Student: The target is a dinitrogenase iron-molybdenum cofactor biosynthesis protein from Bacillota: MRIAVASEENKVSGHFGHCEGFTIYEVKDRDILGSVFLDNPGHKPGFLPKYLGEQNVDVIITGGMGEKAQALFSENNIKVVVGVQGNIEEAVKEYISGNLKSTGSVCNKHEHSGSCGNH

The starting binder is a nanobody: QVQLQESGGGLVQPGGSLRLSCAASGRISSRSDMSWFRQAPGKEREFVATANWNGVLAFYADSVQGRFTVSRDNAKNTVYLQMNSLKPEDTAVYYCAIQVRPGGPSSYTYWGQGTQVTVSS

Where does it sit?

Tutor: Across target strands carrying R2, I24, E26 and V36, a helix carrying E54 and Q55, and a loop carrying N56 and D58. Numbering is sequential along each chain. All structures and outcomes here are computed predictions, untested by experiment.

Student: In the binder's CDR2, T50 grazes target R2 and E26, and N52 hydrogen-bonds to target Q55. Does T50G with N52Q damage the interface?

Tutor: Yes, predicted binding suffers badly, and no reliable pose emerges. Glycine may loosen the loop, or glutamine may be too long.

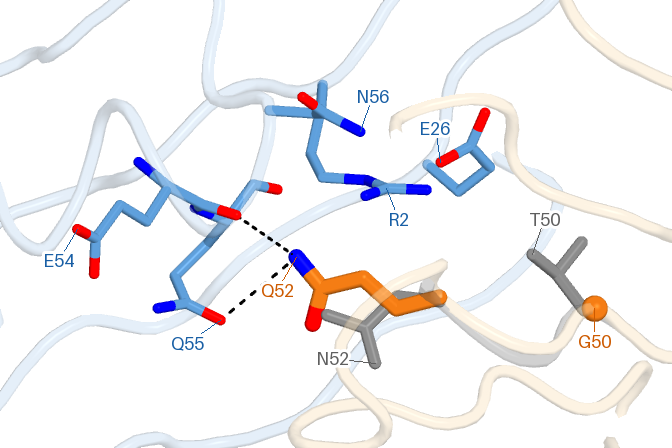
T50G and N52Q near target R2, E26 and Q55, with old side chains gray, new ones orange and target residues blue. In every panel, a dashed line is a polar contact in that particular model; the text counts only contacts that most of the models share.

Student: D33 in CDR1 forms a salt bridge with target R2 and a hydrogen bond with target N56; Q99 in CDR3 has no steady partner. After D33Q and Q99E, is binding more or less avid?

Tutor: Far less, the predictions suggest, with no dependable pose. Losing the charge opposite R2 is a plausible cause.

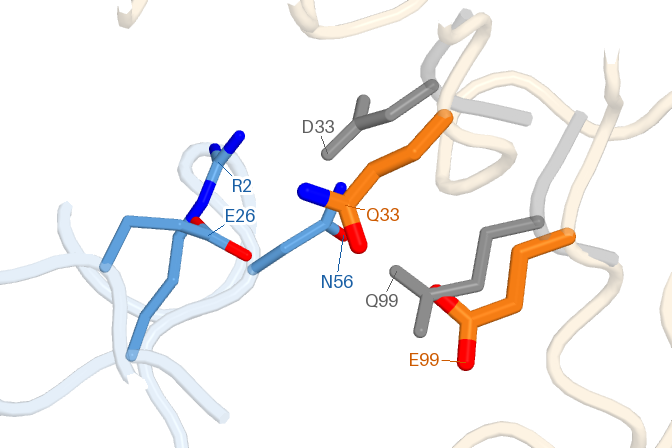
D33Q and Q99E near target R2, E26 and N56.

Student: Is the binder improved by N52R and N54S? N52 bonds to target Q55, while N54 brushes target E54 and Q55.

Tutor: It appears not; predicted binding worsens sharply and placement is uncertain. Arginine might crowd the site or repel target R2.

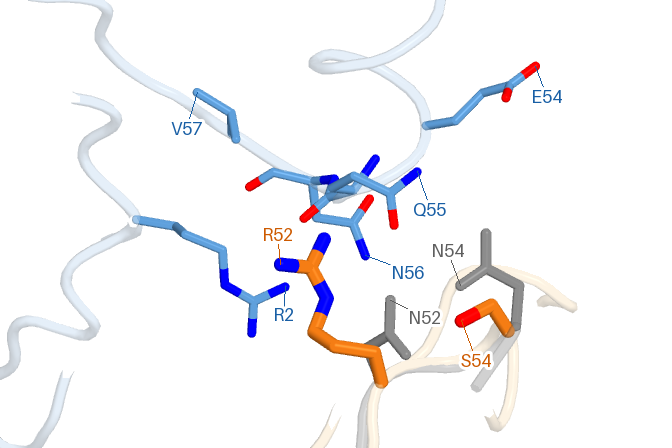
N52R and N54S laid onto the earlier pose, near target R2, E54 and Q55.

Student: D33 pairs with target R2, and R101 in CDR3 rests against target N56 and pairs with D58. Does the D33R, R101L candidate outperform the start?

Tutor: No, it is predicted to underperform greatly, without a settled pose. Neither salt bridge can survive these changes, which probably matters.

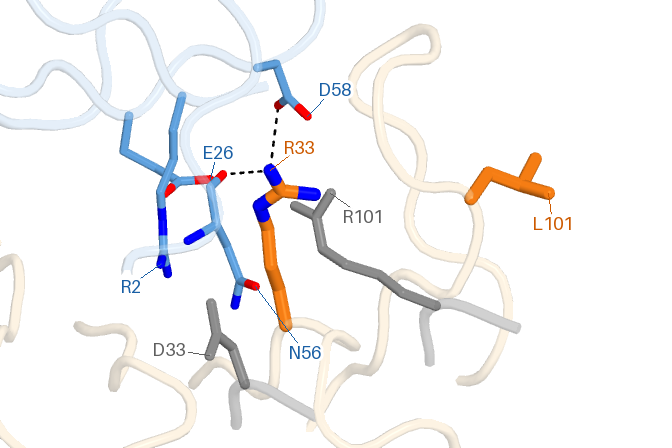
D33R and R101L near target R2, N56 and D58.

Student: How do F59I and G103Y look? F59 in CDR2 lies against target R2, I24, E26, S35 and V36; G103 in CDR3 has no stable contact.

Tutor: Promising: predicted binding improves, making this the best design so far. I59 covers target E26, G34, S35 and V36, Y103 finds no steady partner, and binder R31 leaves target E54. The smaller, branched isoleucine may fit the strands better, though either change could be responsible.

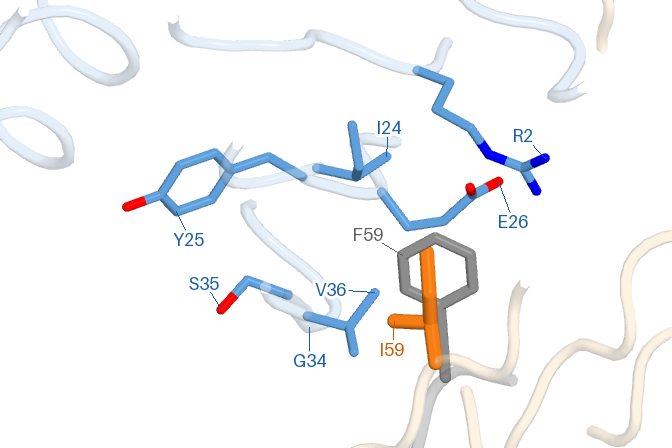
F59I near target E26, G34, S35 and V36.

Student: Do D33S and T50S harm this new design? D33 still holds target R2 and N56, and T50 skims R2 and E26.

Tutor: Yes, expected binding suffers heavily, with no trustworthy pose. Serine probably cannot replace aspartate's charge.

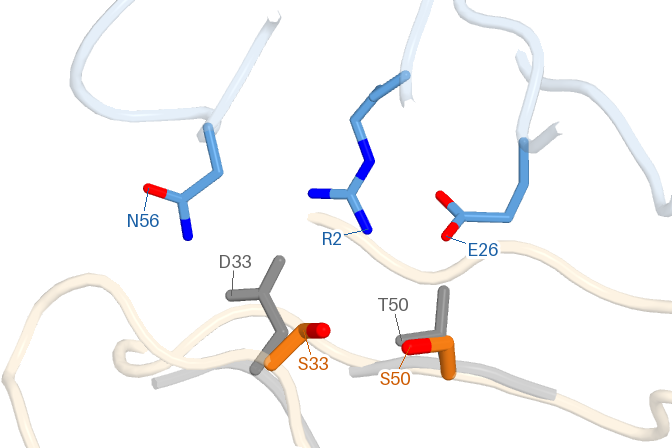
D33S and T50S laid onto the earlier pose, near target R2, E26 and N56.

Student: N54 brushes target E54 and Q55, and R101 holds target N56 and D58. Is binding tighter or weaker after N54R and R101P?

Tutor: Much weaker, as modelled. Binder R54 gains a salt bridge to target E54, but P101 holds nothing, and binder V56 and L57 lose target Q55 and I24 respectively. The new bridge apparently cannot compensate.

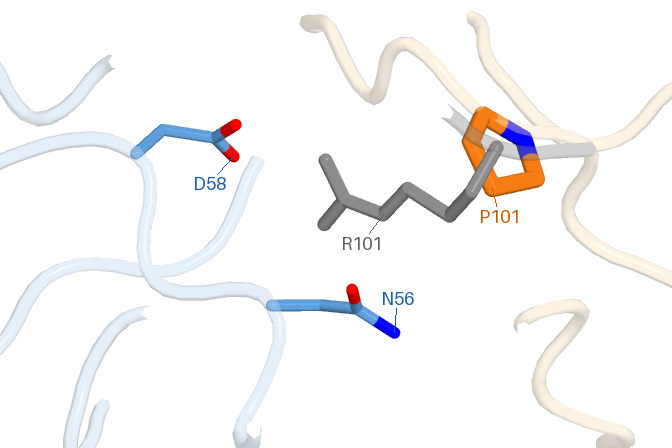
R101P near target N56 and D58.

Student: N52 now only grazes target R2, E54, Q55 and N56, and Q99 grazes R2 and E26. Do N52D and Q99N help?

Tutor: It appears not; predicted binding falls steeply. D52 forms a salt bridge with target R2, while N99 has no steady contact. These contacts don't explain the drop.

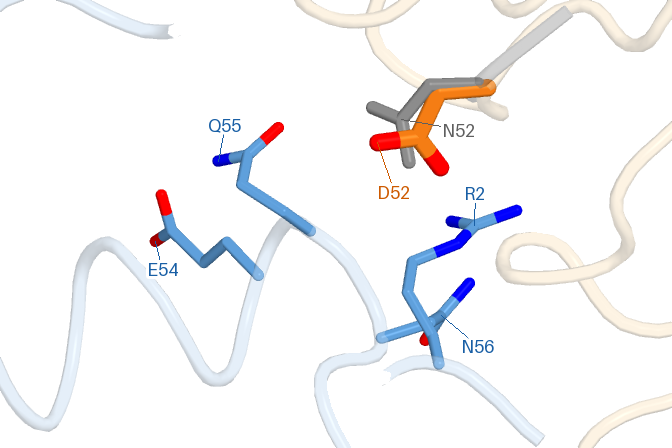
N52D near target R2, E54, Q55 and N56.

Student: L57 in CDR2 nestles against target R2, I24 and V36. Y108 in CDR3 hydrogen-bonds to target E26 and leans on K28. Does L57A with Y108F beat the best design so far?

Tutor: No, it is predicted to fall far short, with no reliable pose. Lost hydrophobic bulk and the missing hydroxyl could both contribute.

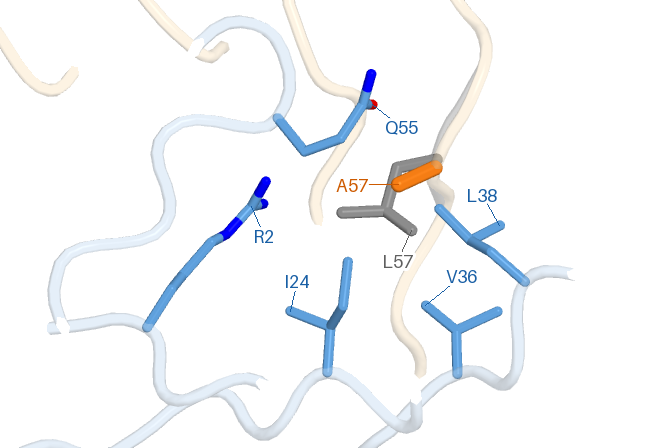
L57A near target R2, I24, V36 and L38.

Student: How does R31N with N52D look? R31 in CDR1 bonds through its backbone to target N56, which N52 also skims.

Tutor: Poor; predicted binding deteriorates greatly and the pose is uncertain. Both N52D candidates fare badly, casting suspicion on aspartate without isolating it.

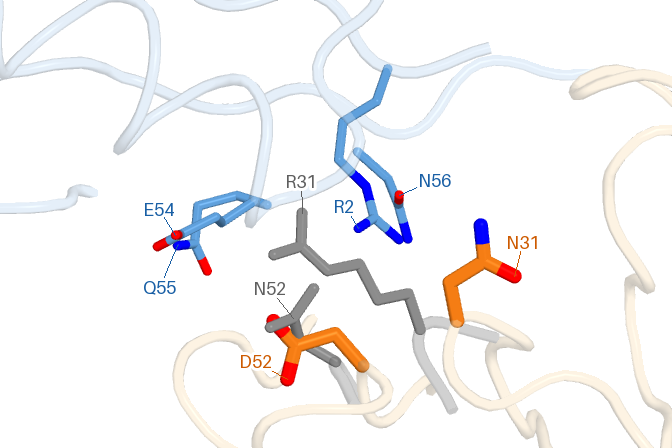
R31N and N52D near target R2, E54, Q55 and N56.

Student: Neither V100 nor S106 in CDR3 touches the target steadily. Do V100E and S106T damage the interface?

Tutor: No, they are predicted to benefit binding, and both are carried forward. Neither new residue has a steady partner, so the contacts leave the gain unexplained.

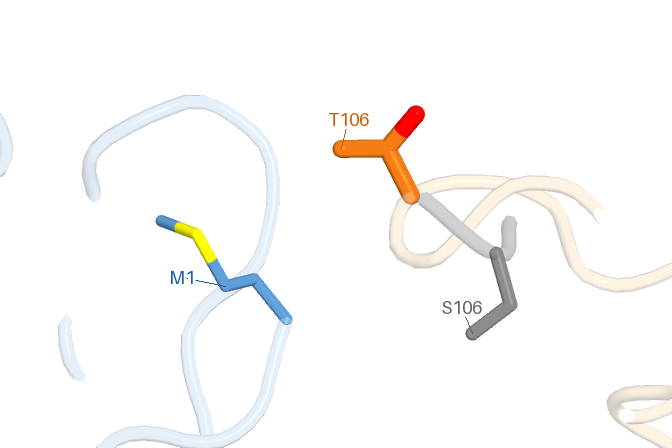
S106T near target M1, with the old binder laid onto the new pose.

Student: D33 holds target R2 and N56, and L57 touches target R2, I24, V36 and now L38. After D33S and L57M, is binding more or less avid?

Tutor: Far less in the prediction, with no convincing pose. The lost salt bridge is again a suspect, although methionine may contribute.

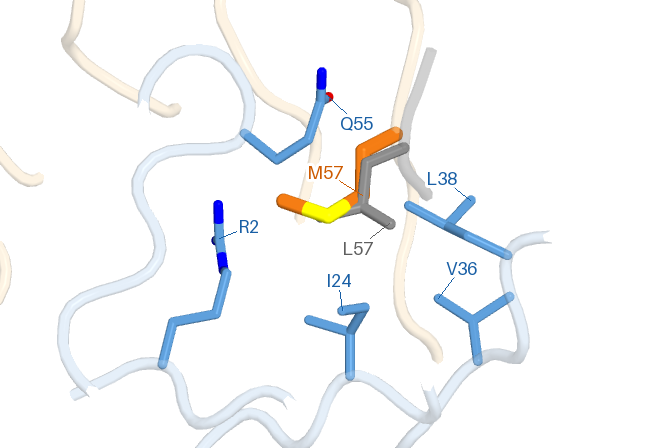
L57M laid onto the earlier pose, near target R2, I24, V36 and L38.

Student: Is the binder improved by N54S and R101S? N54 lightly touches target E54 and Q55; R101 engages target N56 and D58.

Tutor: It appears not; computed binding is much worse. S54 hydrogen-bonds to target Q55, but S101 has no lasting contact. Losing the bridge to D58 probably outweighs the new bond.

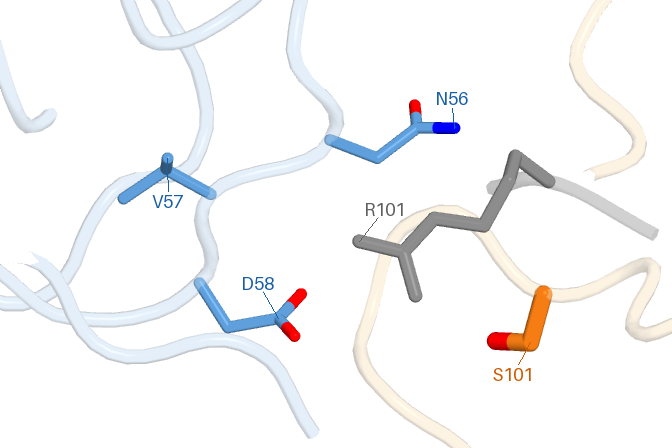
R101S near target N56, V57 and D58.

Student: I59 covers target E26 and G34 through V36, while T106 lacks a steady partner. Does reverting both, I59F and T106S, outperform the best design so far?

Tutor: No, it is predicted to underperform by a wide margin. F59 regains its earlier contacts, and binder L57 trades target R2 for Q55. This fits a preference for isoleucine, threonine or both.

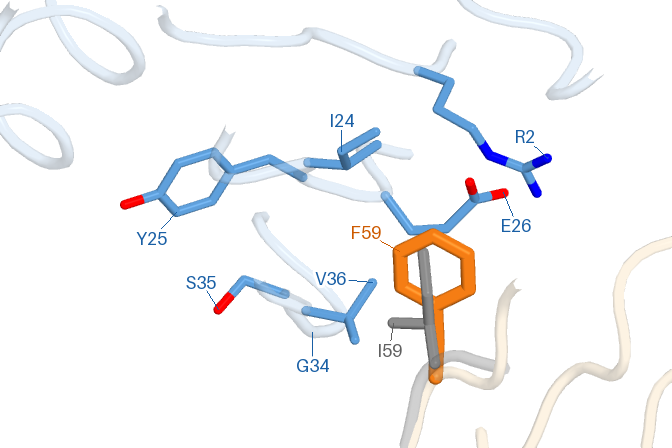
I59F near target R2, I24, E26 and V36.

Student: How do V56D and R101N look? V56 in CDR2 rests on target Q55, and R101 holds target N56 and D58.

Tutor: Poor; expected binding drops sharply, leaving no clear pose. Removing a positive charge and adding a negative one may suit this acidic neighborhood badly.

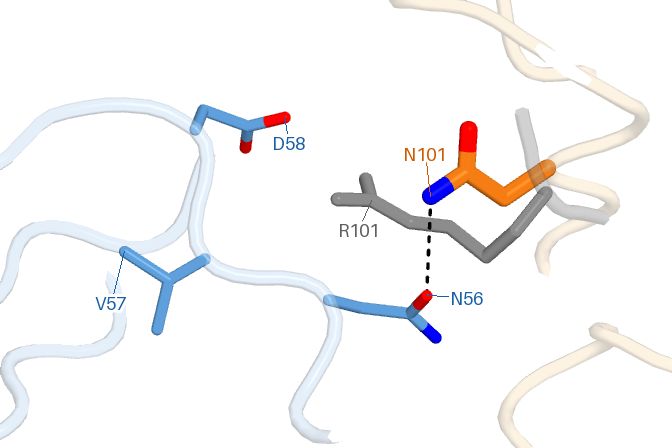
R101N near target N56, V57 and D58.

Student: N52 now hydrogen-bonds to target R2, Q55, N56 and the backbone of E54; T106 has no regular partner. Do N52W and T106L hurt?

Tutor: Yes, predicted binding suffers greatly. W52 presses against target R2, I24, V36 and Q55 without those bonds, and L106 engages nothing. Binder V56 and L57 lose some packing, suggesting that tryptophan crowds its neighbors.

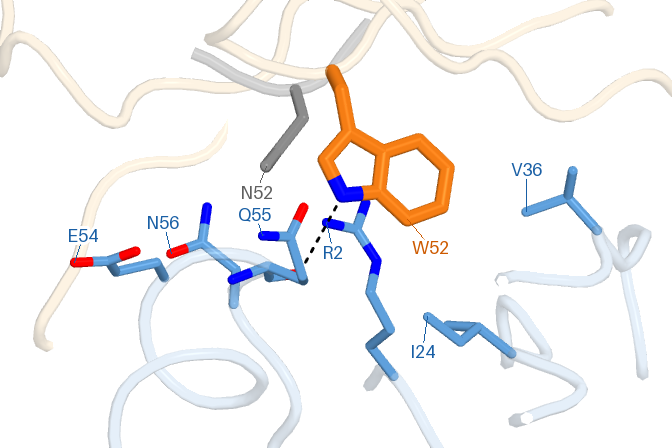
N52W near target R2, I24, V36 and Q55.

Student: L57 touches target R2, I24, V36 and L38, and R101 holds target N56 and D58. After L57Y and R101K, is binding more or less avid?

Tutor: More avid, by prediction, so both stay. Y57 keeps leucine's partners, adds target Q55, and hydrogen-bonds to R2 and the Q55 backbone. K101 retains the D58 bridge and bonds to the backbones of target V57 and N77. Binder Q99 gains bonds to target R2 and E26, and framework F37 meets target K28, while N52 loses its Q55 bond. Preserving packing and charge while adding polar contacts may explain the gain.

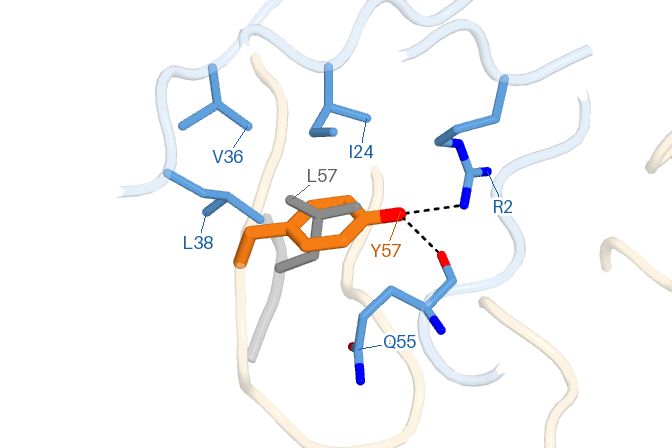
L57Y near target R2, I24, V36, L38 and Q55.

Student: Which design is best overall?

Tutor: The one carrying L57Y, F59I, V100E, R101K, G103Y and S106T, with a confidently modelled interface and far better predicted binding than the start: QVQLQESGGGLVQPGGSLRLSCAASGRISSRSDMSWFRQAPGKEREFVATANWNGVYAIYADSVQGRFTVSRDNAKNTVYLQMNSLKPEDTAVYYCAIQEKPYGPTSYTYWGQGTQVTVSS

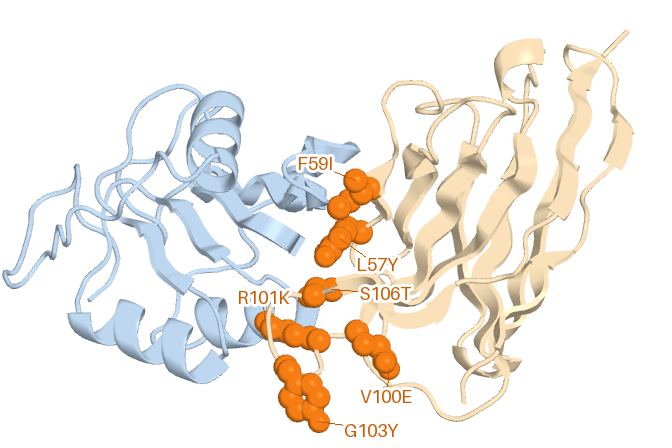
The final complex, with the target pale blue, the binder pale orange and side chains that differ from the start as orange spheres.

Student: What does this target want from a binder?

Tutor: The changes come in pairs, so individual preferences are inferences. The predictions favor complementary charges: aspartate at binder position 33 for target R2, and lysine or arginine at 101 for target D58. Over the strands, they favor tyrosine at 57, which combines packing with hydrogen bonds, and compact, hydrophobic isoleucine at 59.

Around these, binder Q99 and Y108 bond to target E26, R31 to N56, and W53 to the E54 backbone. Framework F37 and F47 cover target L33, and in the final design T106 bonds to target M1 and D58.

The predictions also favor keeping the small, neutral asparagine at binder position 52. They argue against bulk or charge there, trimming 57 to alanine, and giving up the charge at 33 or 101, even when a new contact appears elsewhere.